The target is a DUF6483 family protein from Clostridium.

Target sequence: MDIEKIIKDIGKVGAKVLLNKNEKKRESVEFGQVNSIEILKGVLKRLVEEKNYSKAEDILFNELENKTSEELYNIAVEFYNLLLEKSDDDLKGGNFSKEEAQQGLEDIKRFKK

Starting nanobody (VHH), numbered sequentially along its chain: QVQLQESGGGLVQAGGSLRLSCAASGRTLRRYYVGWFRQAPGKEREFVAAVSRNGGNTYYADSVKGRFTISRDNAKNTVFLQMNSLKPEDTAVYYCAGAILGNGPLEEEEVAYWGKGTQVTVSS

Co-folded model of the target and the binder:
């Protein structure tokens, strides 16, 4: 299953919430350019809170693969630093580890430029 | 540092089958494009097969299409190469390869982590 589909599914949920606040009207809001960086940050934060670390990592790598930017690289560094601040028990509860976070931080260096 | 470990190599008669496995120690493979390369005696190492991180896309060298199948089981943190209808020309050391970025068949320069290799010998 391709990572772009996972991101589209999560982004679709986020876009629906933004476009249909309060569900008062069913009128379509014209899809303008949404700040994808802020949406990504929110999605990653929610997934980390849910202990869904692997899914958050998959989304992050798909974004890194699609474009190279200093902002996205910094988000990736912040993501792994956030995971490294968690207890071993919290990470194990999401089938993750500090070793995986440390290796991920090393792996993303290939996107730095 | 990630270490990849191959298993399942050996000696088999032409027409037979083998299943190679690749696992990573202390590390999940799901973050990597994973592929297989092989090197026959006196030849350069060549691409055999690759699978995307989520398993949704697979790629094969023309010489193995229809005979080899790459797959991954992320729950077991393992990538497999099922090799059917083996020929003496398939005799080689087979290497598992992990890449952080992938876009179709893997090139050696894209490989971040190599396994130590497992020997496959196909007798006539």
């Amino acid at each position: 299953m391709d990572i772009e589909k996972i991101i589209k599914d999560i982004g679709k949920v986020g876009a629906k919430v933004l476009l249909n606040k309060n569900e008062k009207k069913r009128e379509s809001v014209e899809f303008g350019q949404v700040n994808s960086i802020e949406i990504l940050k929110g999605v990653l934060k929610r997934l980390v809170e849910e202990k869904n670390y692997s899914k958050a990592e998959d989304i992050l790598f798909n974004e890194l693969e699609n474009k190279t930017s200093e902002e996205l690289y910094n988000i990736a560094v912040e993501f792994y630093n956030l995971l490294l601040e968690k207890s071993d028990d919290d990470l194990k509860g999401g089938n993750f580890s500090k070793e995986e976070a440390q290796q991920g931080l090393e792996d993303i260096k290939r996107f730095k430029k | 540092q990630v270490q990849l470990q191959e298993s399942g190599g050996g000696l088999v008669q032409a027409g037979g089958s083998l299943r190679l496995s690749c696992a990573a120690s202390g590390r999940t493979l799901r973050r990597y494009y994973v592929g297989w390369f092989r090197q026959a005696p006196g030849k350069e190492r060549e691409f055999v097969a690759a699978v995307s991180r989520n398993g949704g896309n697979t790629y094969y060298a023309d010489s193995v299409k229809g005979r080899f199948t790459i797959s991954r089981d992320n729950a077991k943190n393992t990538v497999f190469l099922q090799m059917n209808s083996l020929k003496p020309e398939d005799t080689a050391v087979y290497y598992c390869a992990g890449a952080i970025l992938g876009n179709g068949p893997l090139e050696e320069e894209e490989v971040a982590y190599w396994g130590k290799g497992t020997q496959v010998t196909v007798s006539s």

Every structure and outcome described here is a computational prediction, and none comes from an experiment.

N54->Y, in the binder's CDR2, is a predicted loss for binding. The asparagine has no lasting contact with the target, and with tyrosine in its place the complex can no longer be modelled with confidence. No lost interaction accounts for this, though the large aromatic ring may be hard to accommodate near the target surface. The starting design remains the reference, the best design so far, from which each new variant is made and against which it is judged.

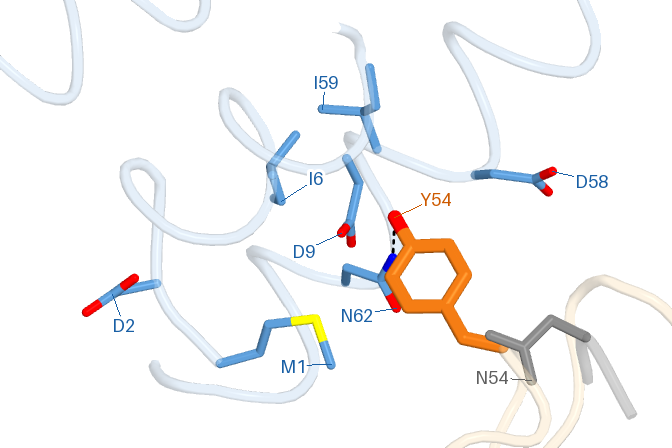
N54->Y, with the old side chain in gray, the new one in orange and target residues, including D58, I59 and N62, in blue. The close-ups each come from a single predicted structure, whose polar contacts are dashed; the text follows the consensus of the predictions, so the two can differ.

Under Y33->G, in CDR1, the predicted affinity stays about where it was. The tyrosine rests against target E65 and forms a hydrogen bond with it, while glycine, which has no side chain, makes no persistent contact. Either the interaction is worth little or its loss is offset by something else. The mutation is not kept.

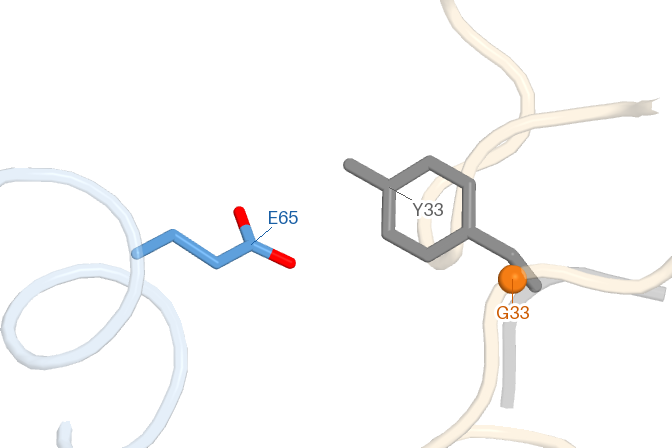
Y33->G, shown with target E65.

The next step looks at R30->S in CDR1, and the prediction is reduced binding. The arginine lies against target S54 and forms a salt bridge with D58, on a target helix. The serine variant has no reliable placement on the target. Serine is short and uncharged, so it plausibly cannot engage this acidic patch from the same backbone position. The reference is unchanged.

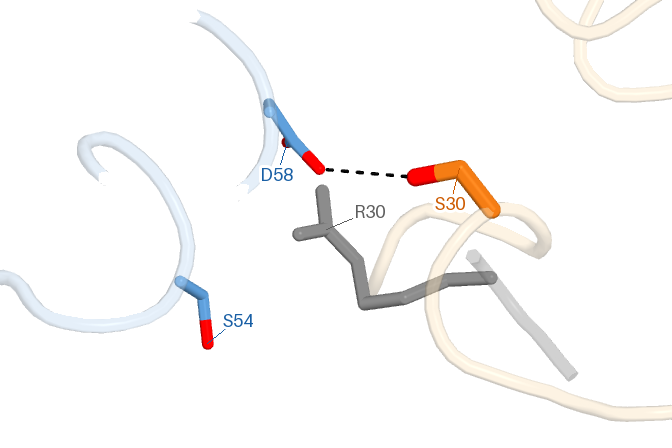
R30->S, shown with target S54 and D58.

Y32->W, also in CDR1, is a loss for computed binding. The tyrosine leans on the helical target residue D107 and hydrogen-bonds to it, whereas the tryptophan variant yields no trustworthy arrangement of the two proteins. Tryptophan preserves aromatic character, but it is bulkier and lacks the hydroxyl that makes tyrosine a good partner for a carboxylate. An aromatic ring alone seems insufficient, and Y32 stays.

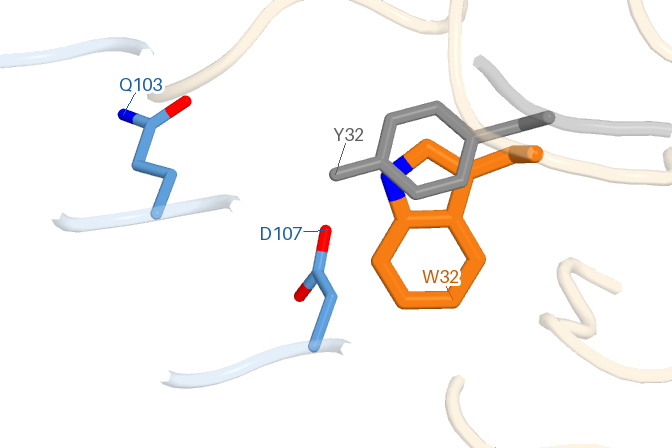
Y32->W, shown with target Q103 and D107.

Under L101->P and G102->L, made together in CDR3, the predicted affinity moves upward. Beforehand, binder L101 sits against target F111, and binder G102 only grazes target E65. Afterward, the proline contacts target E65 and the new leucine lies against target R110. CDR1 also gains contacts, as binder R27 meets target E99 and the backbone of binder T28 hydrogen-bonds to target E100.

Adding a proline and removing a glycine both restrict a backbone, so the pair may hold CDR3 in a shape that seats the whole binder better. Their separate contributions are unknown. Both are carried into the new reference.

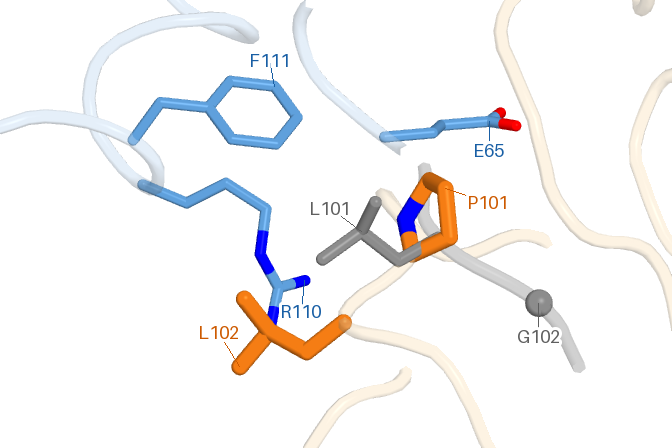
L101->P and G102->L, shown with target E65, R110 and F111.

For R31->Q in CDR1, the prediction is sharply reduced binding. In the reference, this arginine forms salt bridges with target E57, E100 and D107, and lies against target E57, F61 and G104. It thereby links helical stretches that are far apart in the target's sequence. With glutamine, the binding geometry becomes uncertain. Glutamine can donate hydrogen bonds, but it is shorter and neutral, and the size of the loss suggests that this cluster of carboxylates needs a long, positive side chain. R31 is retained.

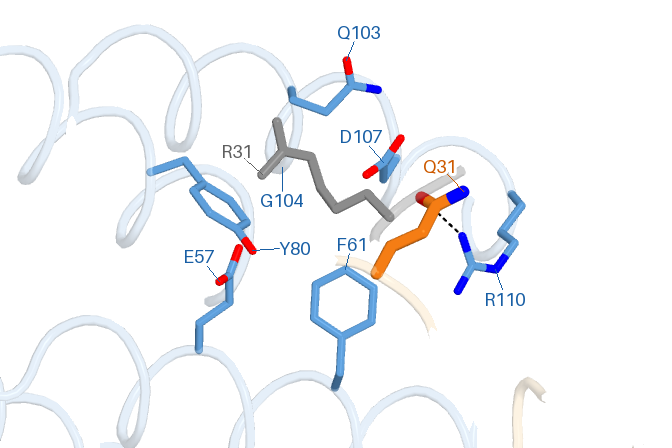
R31->Q, shown with target residues including E57, F61, G104 and D107.

Y32->D, in CDR1, is a large predicted loss for binding. The reference tyrosine still touches and hydrogen-bonds to target D107, and the aspartate variant cannot be placed with any assurance. Aspartate removes the ring and would bring a negative charge close to another, so repulsion is a likely part of the cost. Taken with the tryptophan result, this points to a site suited to tyrosine's particular shape and neutral hydroxyl. The mutation is discarded.

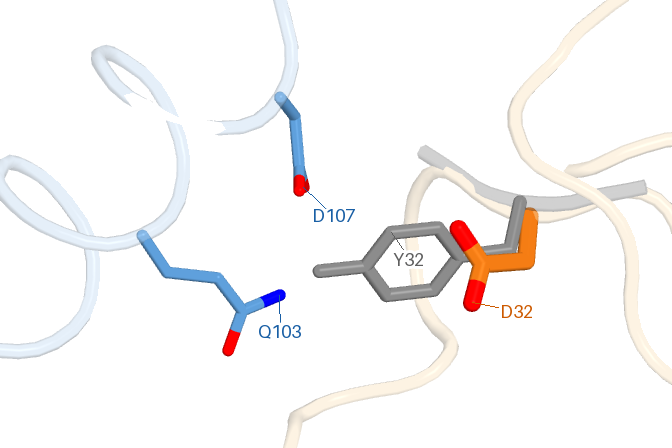
Y32->D, shown with target Q103 and D107.

Under G26->L, at the start of CDR1, the modelled affinity rises. Glycine only brushes target E100, while leucine settles against E99 and Q103 on the same target helix. Although these residues are polar at their tips, their methylene groups offer surface that a hydrophobic side chain can cover.

The neighbouring contacts rearrange as well. The backbones of binder V2 and R27 gain hydrogen bonds to target Q103 and E100, respectively, and binder R31 exchanges its salt bridge with E100 for a hydrogen bond to that residue's backbone. Binder R27 loses its contact with target E99, and binder T28 its backbone bond to E100. The gain may reflect both the added packing and this adjusted fit. L26 joins the reference.

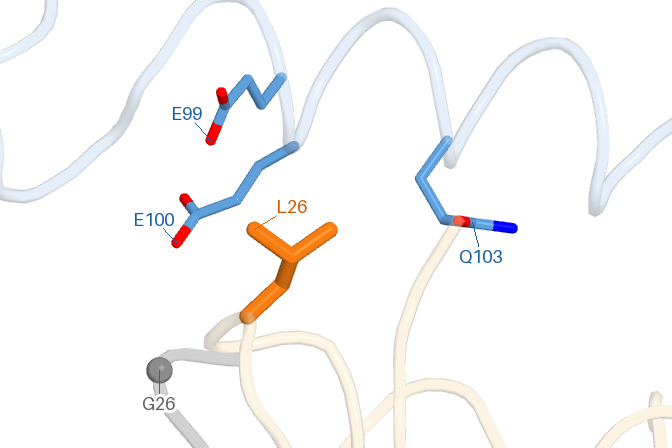
G26->L, shown with target E99, E100 and Q103.

The next step examines R30->H in CDR1, and the predicted call is enhanced binding. By now the arginine hydrogen-bonds to target S54 and forms a salt bridge with target E57. Histidine replaces these with a hydrogen bond to E57, and in CDR3 binder P101 gains contact with target F111. A full positive charge therefore appears unnecessary at position 30. Since serine fared worse than arginine in the starting design, one reading is that the site needs a polar group with enough reach, which histidine supplies with less flexibility than arginine. H30 is carried forward.

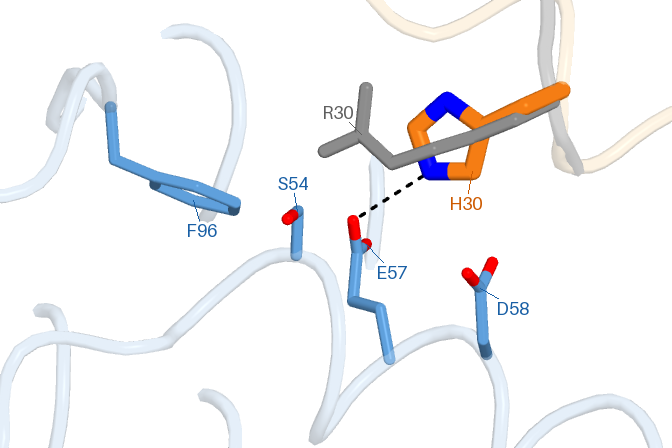
R30->H, shown with target S54, E57, D58 and F96.

L26->K in CDR1, combined with E110->D in CDR3, is a large loss for predicted binding. In the reference, binder L26 covers target E99, E100 and Q103, and the backbone of binder E110 hydrogen-bonds to target R110. No dependable model of the complex emerges for the double mutant. Lysine might seem a natural partner for the glutamates, but it may pack less well than leucine, and the shorter aspartate may disturb CDR3. The loss cannot be assigned to either mutation alone, and neither is kept.

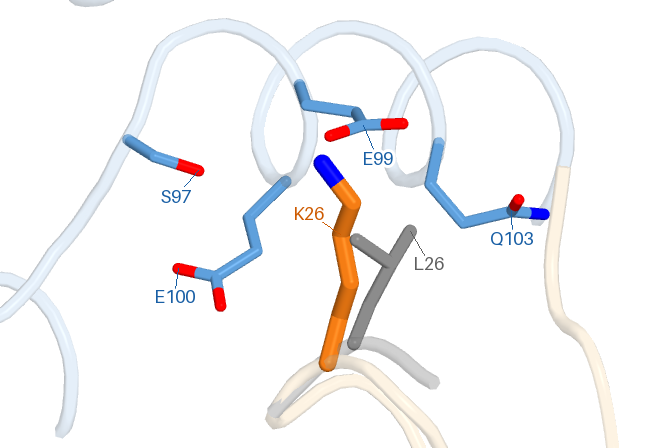
L26->K, with the variant laid onto the earlier design's pose, shown with target S97, E99, E100 and Q103.

Under L26->I, the expected affinity moves downward. Isoleucine touches the same target residues from this CDR1 position as leucine does, namely E99, E100 and Q103. The differences lie elsewhere: the backbone of binder R27 loses its hydrogen bond to target E100, and binder P101 loses contact with target F111. Isoleucine branches closer to the backbone, which may shift the loop enough to loosen other parts of the interface. The reference keeps leucine.

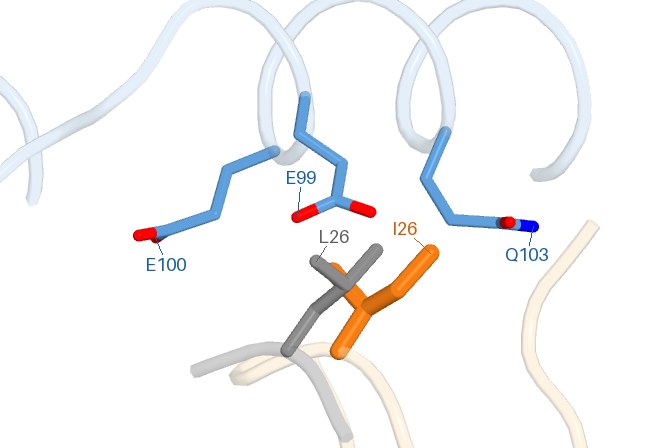
L26->I, shown with target E99, E100 and Q103.

For N57->S in CDR2, the prediction is essentially no effect on binding. Neither asparagine nor serine engages the target in a sustained way, so a neutral result is consistent with an exchange of small polar residues outside the contact surface. The reference stays as it is.

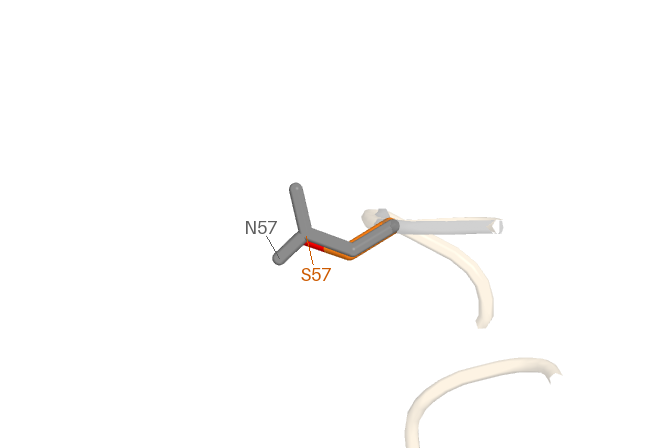
N57->S, with no target residue close enough to be drawn.

V34->M, in CDR1, is predicted to be binding-neutral. Neither side chain holds a contact with the target. Binder H30 gains some packing against target E57, but this brings no clear advantage, a reminder that an added contact need not improve a design. V34 remains.

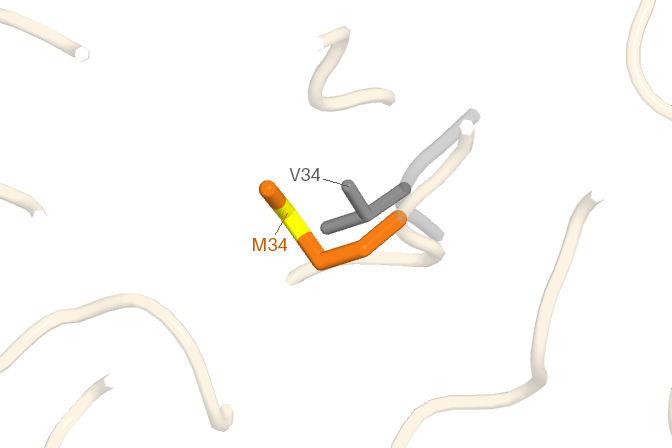
V34->M, with no target residue near enough to appear.

Under I100->R, in CDR3, the computed affinity falls. The isoleucine nestles against D107, R110 and F111 along a target helix, and its backbone hydrogen-bonds to target R110. Arginine retains only the packing against R110. Binder R31 gains packing against target D107, without making up the difference. The likely explanation is that a compact hydrophobic group fits this surface, whereas a long cation fits poorly and sits beside the target's own positive charge. I100 is retained.

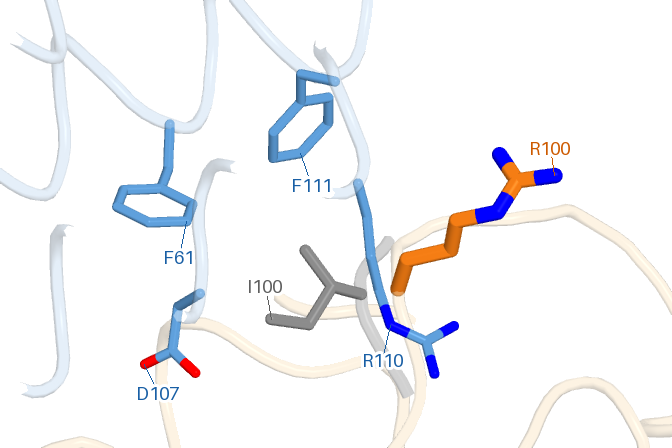
I100->R, shown with target F61, D107, R110 and F111.

The next step returns to Y33->G in CDR1, and the predicted call is enhanced binding. In the present reference the tyrosine only skims target E65, and glycine again has no stable contact. The contacts alone do not explain the gain. In the starting design, where this mutation was neutral, the tyrosine hydrogen-bonded to E65. With that bond gone and binder P101 now against E65, removing the ring may relieve crowding at little cost. The same mutation can thus have different values in different backgrounds. G33 enters the reference.

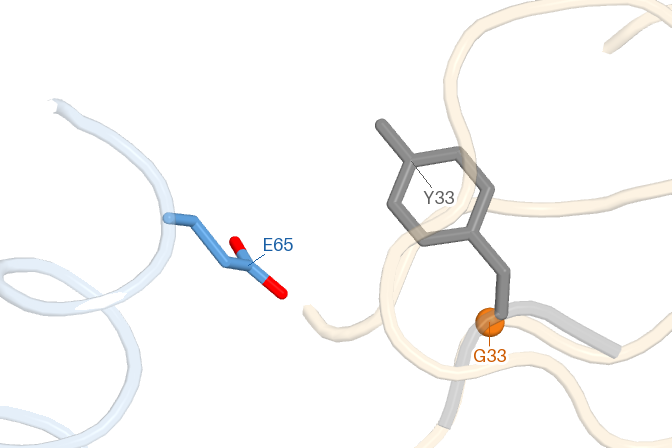
Y33->G, shown beside target E65.

L26->W in CDR1, together with Y113->F in CDR3, is a large predicted loss for binding. Tryptophan keeps leucine's contacts with target E99 and E100 but loses Q103. Binder Y113 hydrogen-bonds to target Q103 and D107, whereas phenylalanine, lacking the hydroxyl, has no lasting contact. Binder V2 also loses its packing and backbone bond to target Q103, and binder R27 its backbone bond to target E100.

Binder R31 gains packing on target E57, and binder I100 a backbone bond to target R110, but these do not compensate. The damage appears to centre on target Q103, although the share due to each mutation is unresolved. Both are discarded.

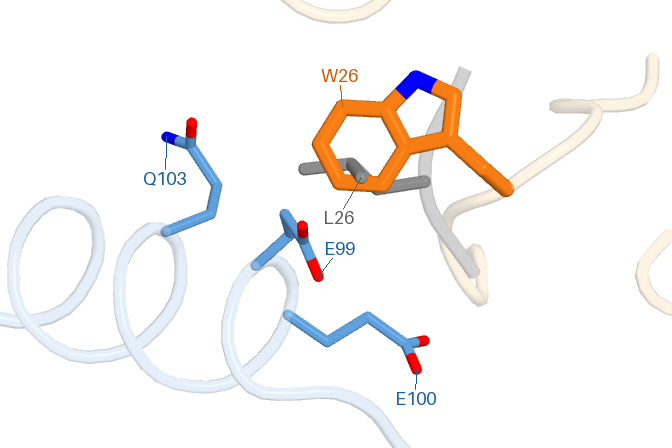
L26->W, shown with target E99, E100 and Q103.

The best design overall carries G26->L, R30->H, Y33->G, L101->P and G102->L. It is predicted to bind far better than the starting nanobody, and its interface is modelled with confidence.

Final sequence: QVQLQESGGGLVQAGGSLRLSCAASLRTLHRYGVGWFRQAPGKEREFVAAVSRNGGNTYYADSVKGRFTISRDNAKNTVFLQMNSLKPEDTAVYYCAGAIPLNGPLEEEEVAYWGKGTQVTVSS

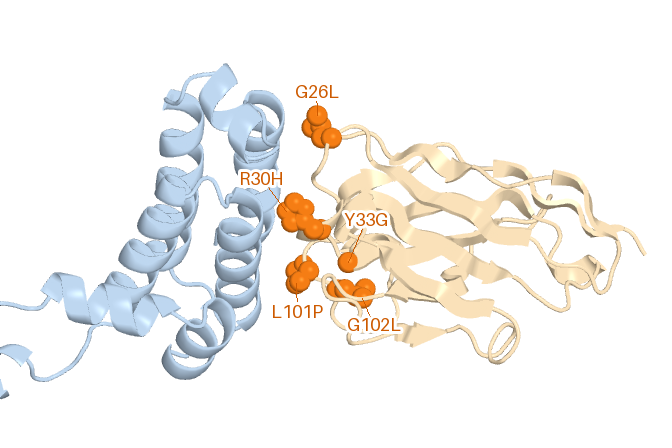
The final complex, with the target in pale blue, the binder in pale orange and the side chains that differ from the start as orange spheres.

The predictions favor a binder that meets this largely acidic, helical surface with well-placed positive charges and hydrogen-bond donors. Arginine at binder position 31 bridges target E57 and D107 while resting on F61, and tyrosine at 32 bonds to target D107. Histidine at 30, bonded to target E57, is preferred to arginine. Binder Y113 hydrogen-bonds to target Q103 and D107, and its hydroxyl seems worth keeping, though it was never removed on its own. Binder R53 forms salt bridges with target D58 and E65, and binder V2, R27 and T28 line the region around target E100 and Q103, but no mutation tests these positions.

Around those polar contacts, the predictions favor aliphatic side chains of particular shapes: leucine at binder position 26 against target E99, E100 and Q103, and isoleucine at 100 against target D107, R110 and F111. Binder P101 and L102 are favored as a pair, although only the proline keeps a steady contact in the final model. In that setting, glycine is preferred to tyrosine at 33, while the conservative mutations tried at 34 and 57 make little difference.

The predictions disfavor glutamine at binder position 31, aspartate or tryptophan at 32, serine at 30, tyrosine at 54, isoleucine at 26 and arginine at 100, as well as the pairs K26 with D110 and W26 with F113. Even on so acidic a target, they favor positive charge only where it fits the local surface.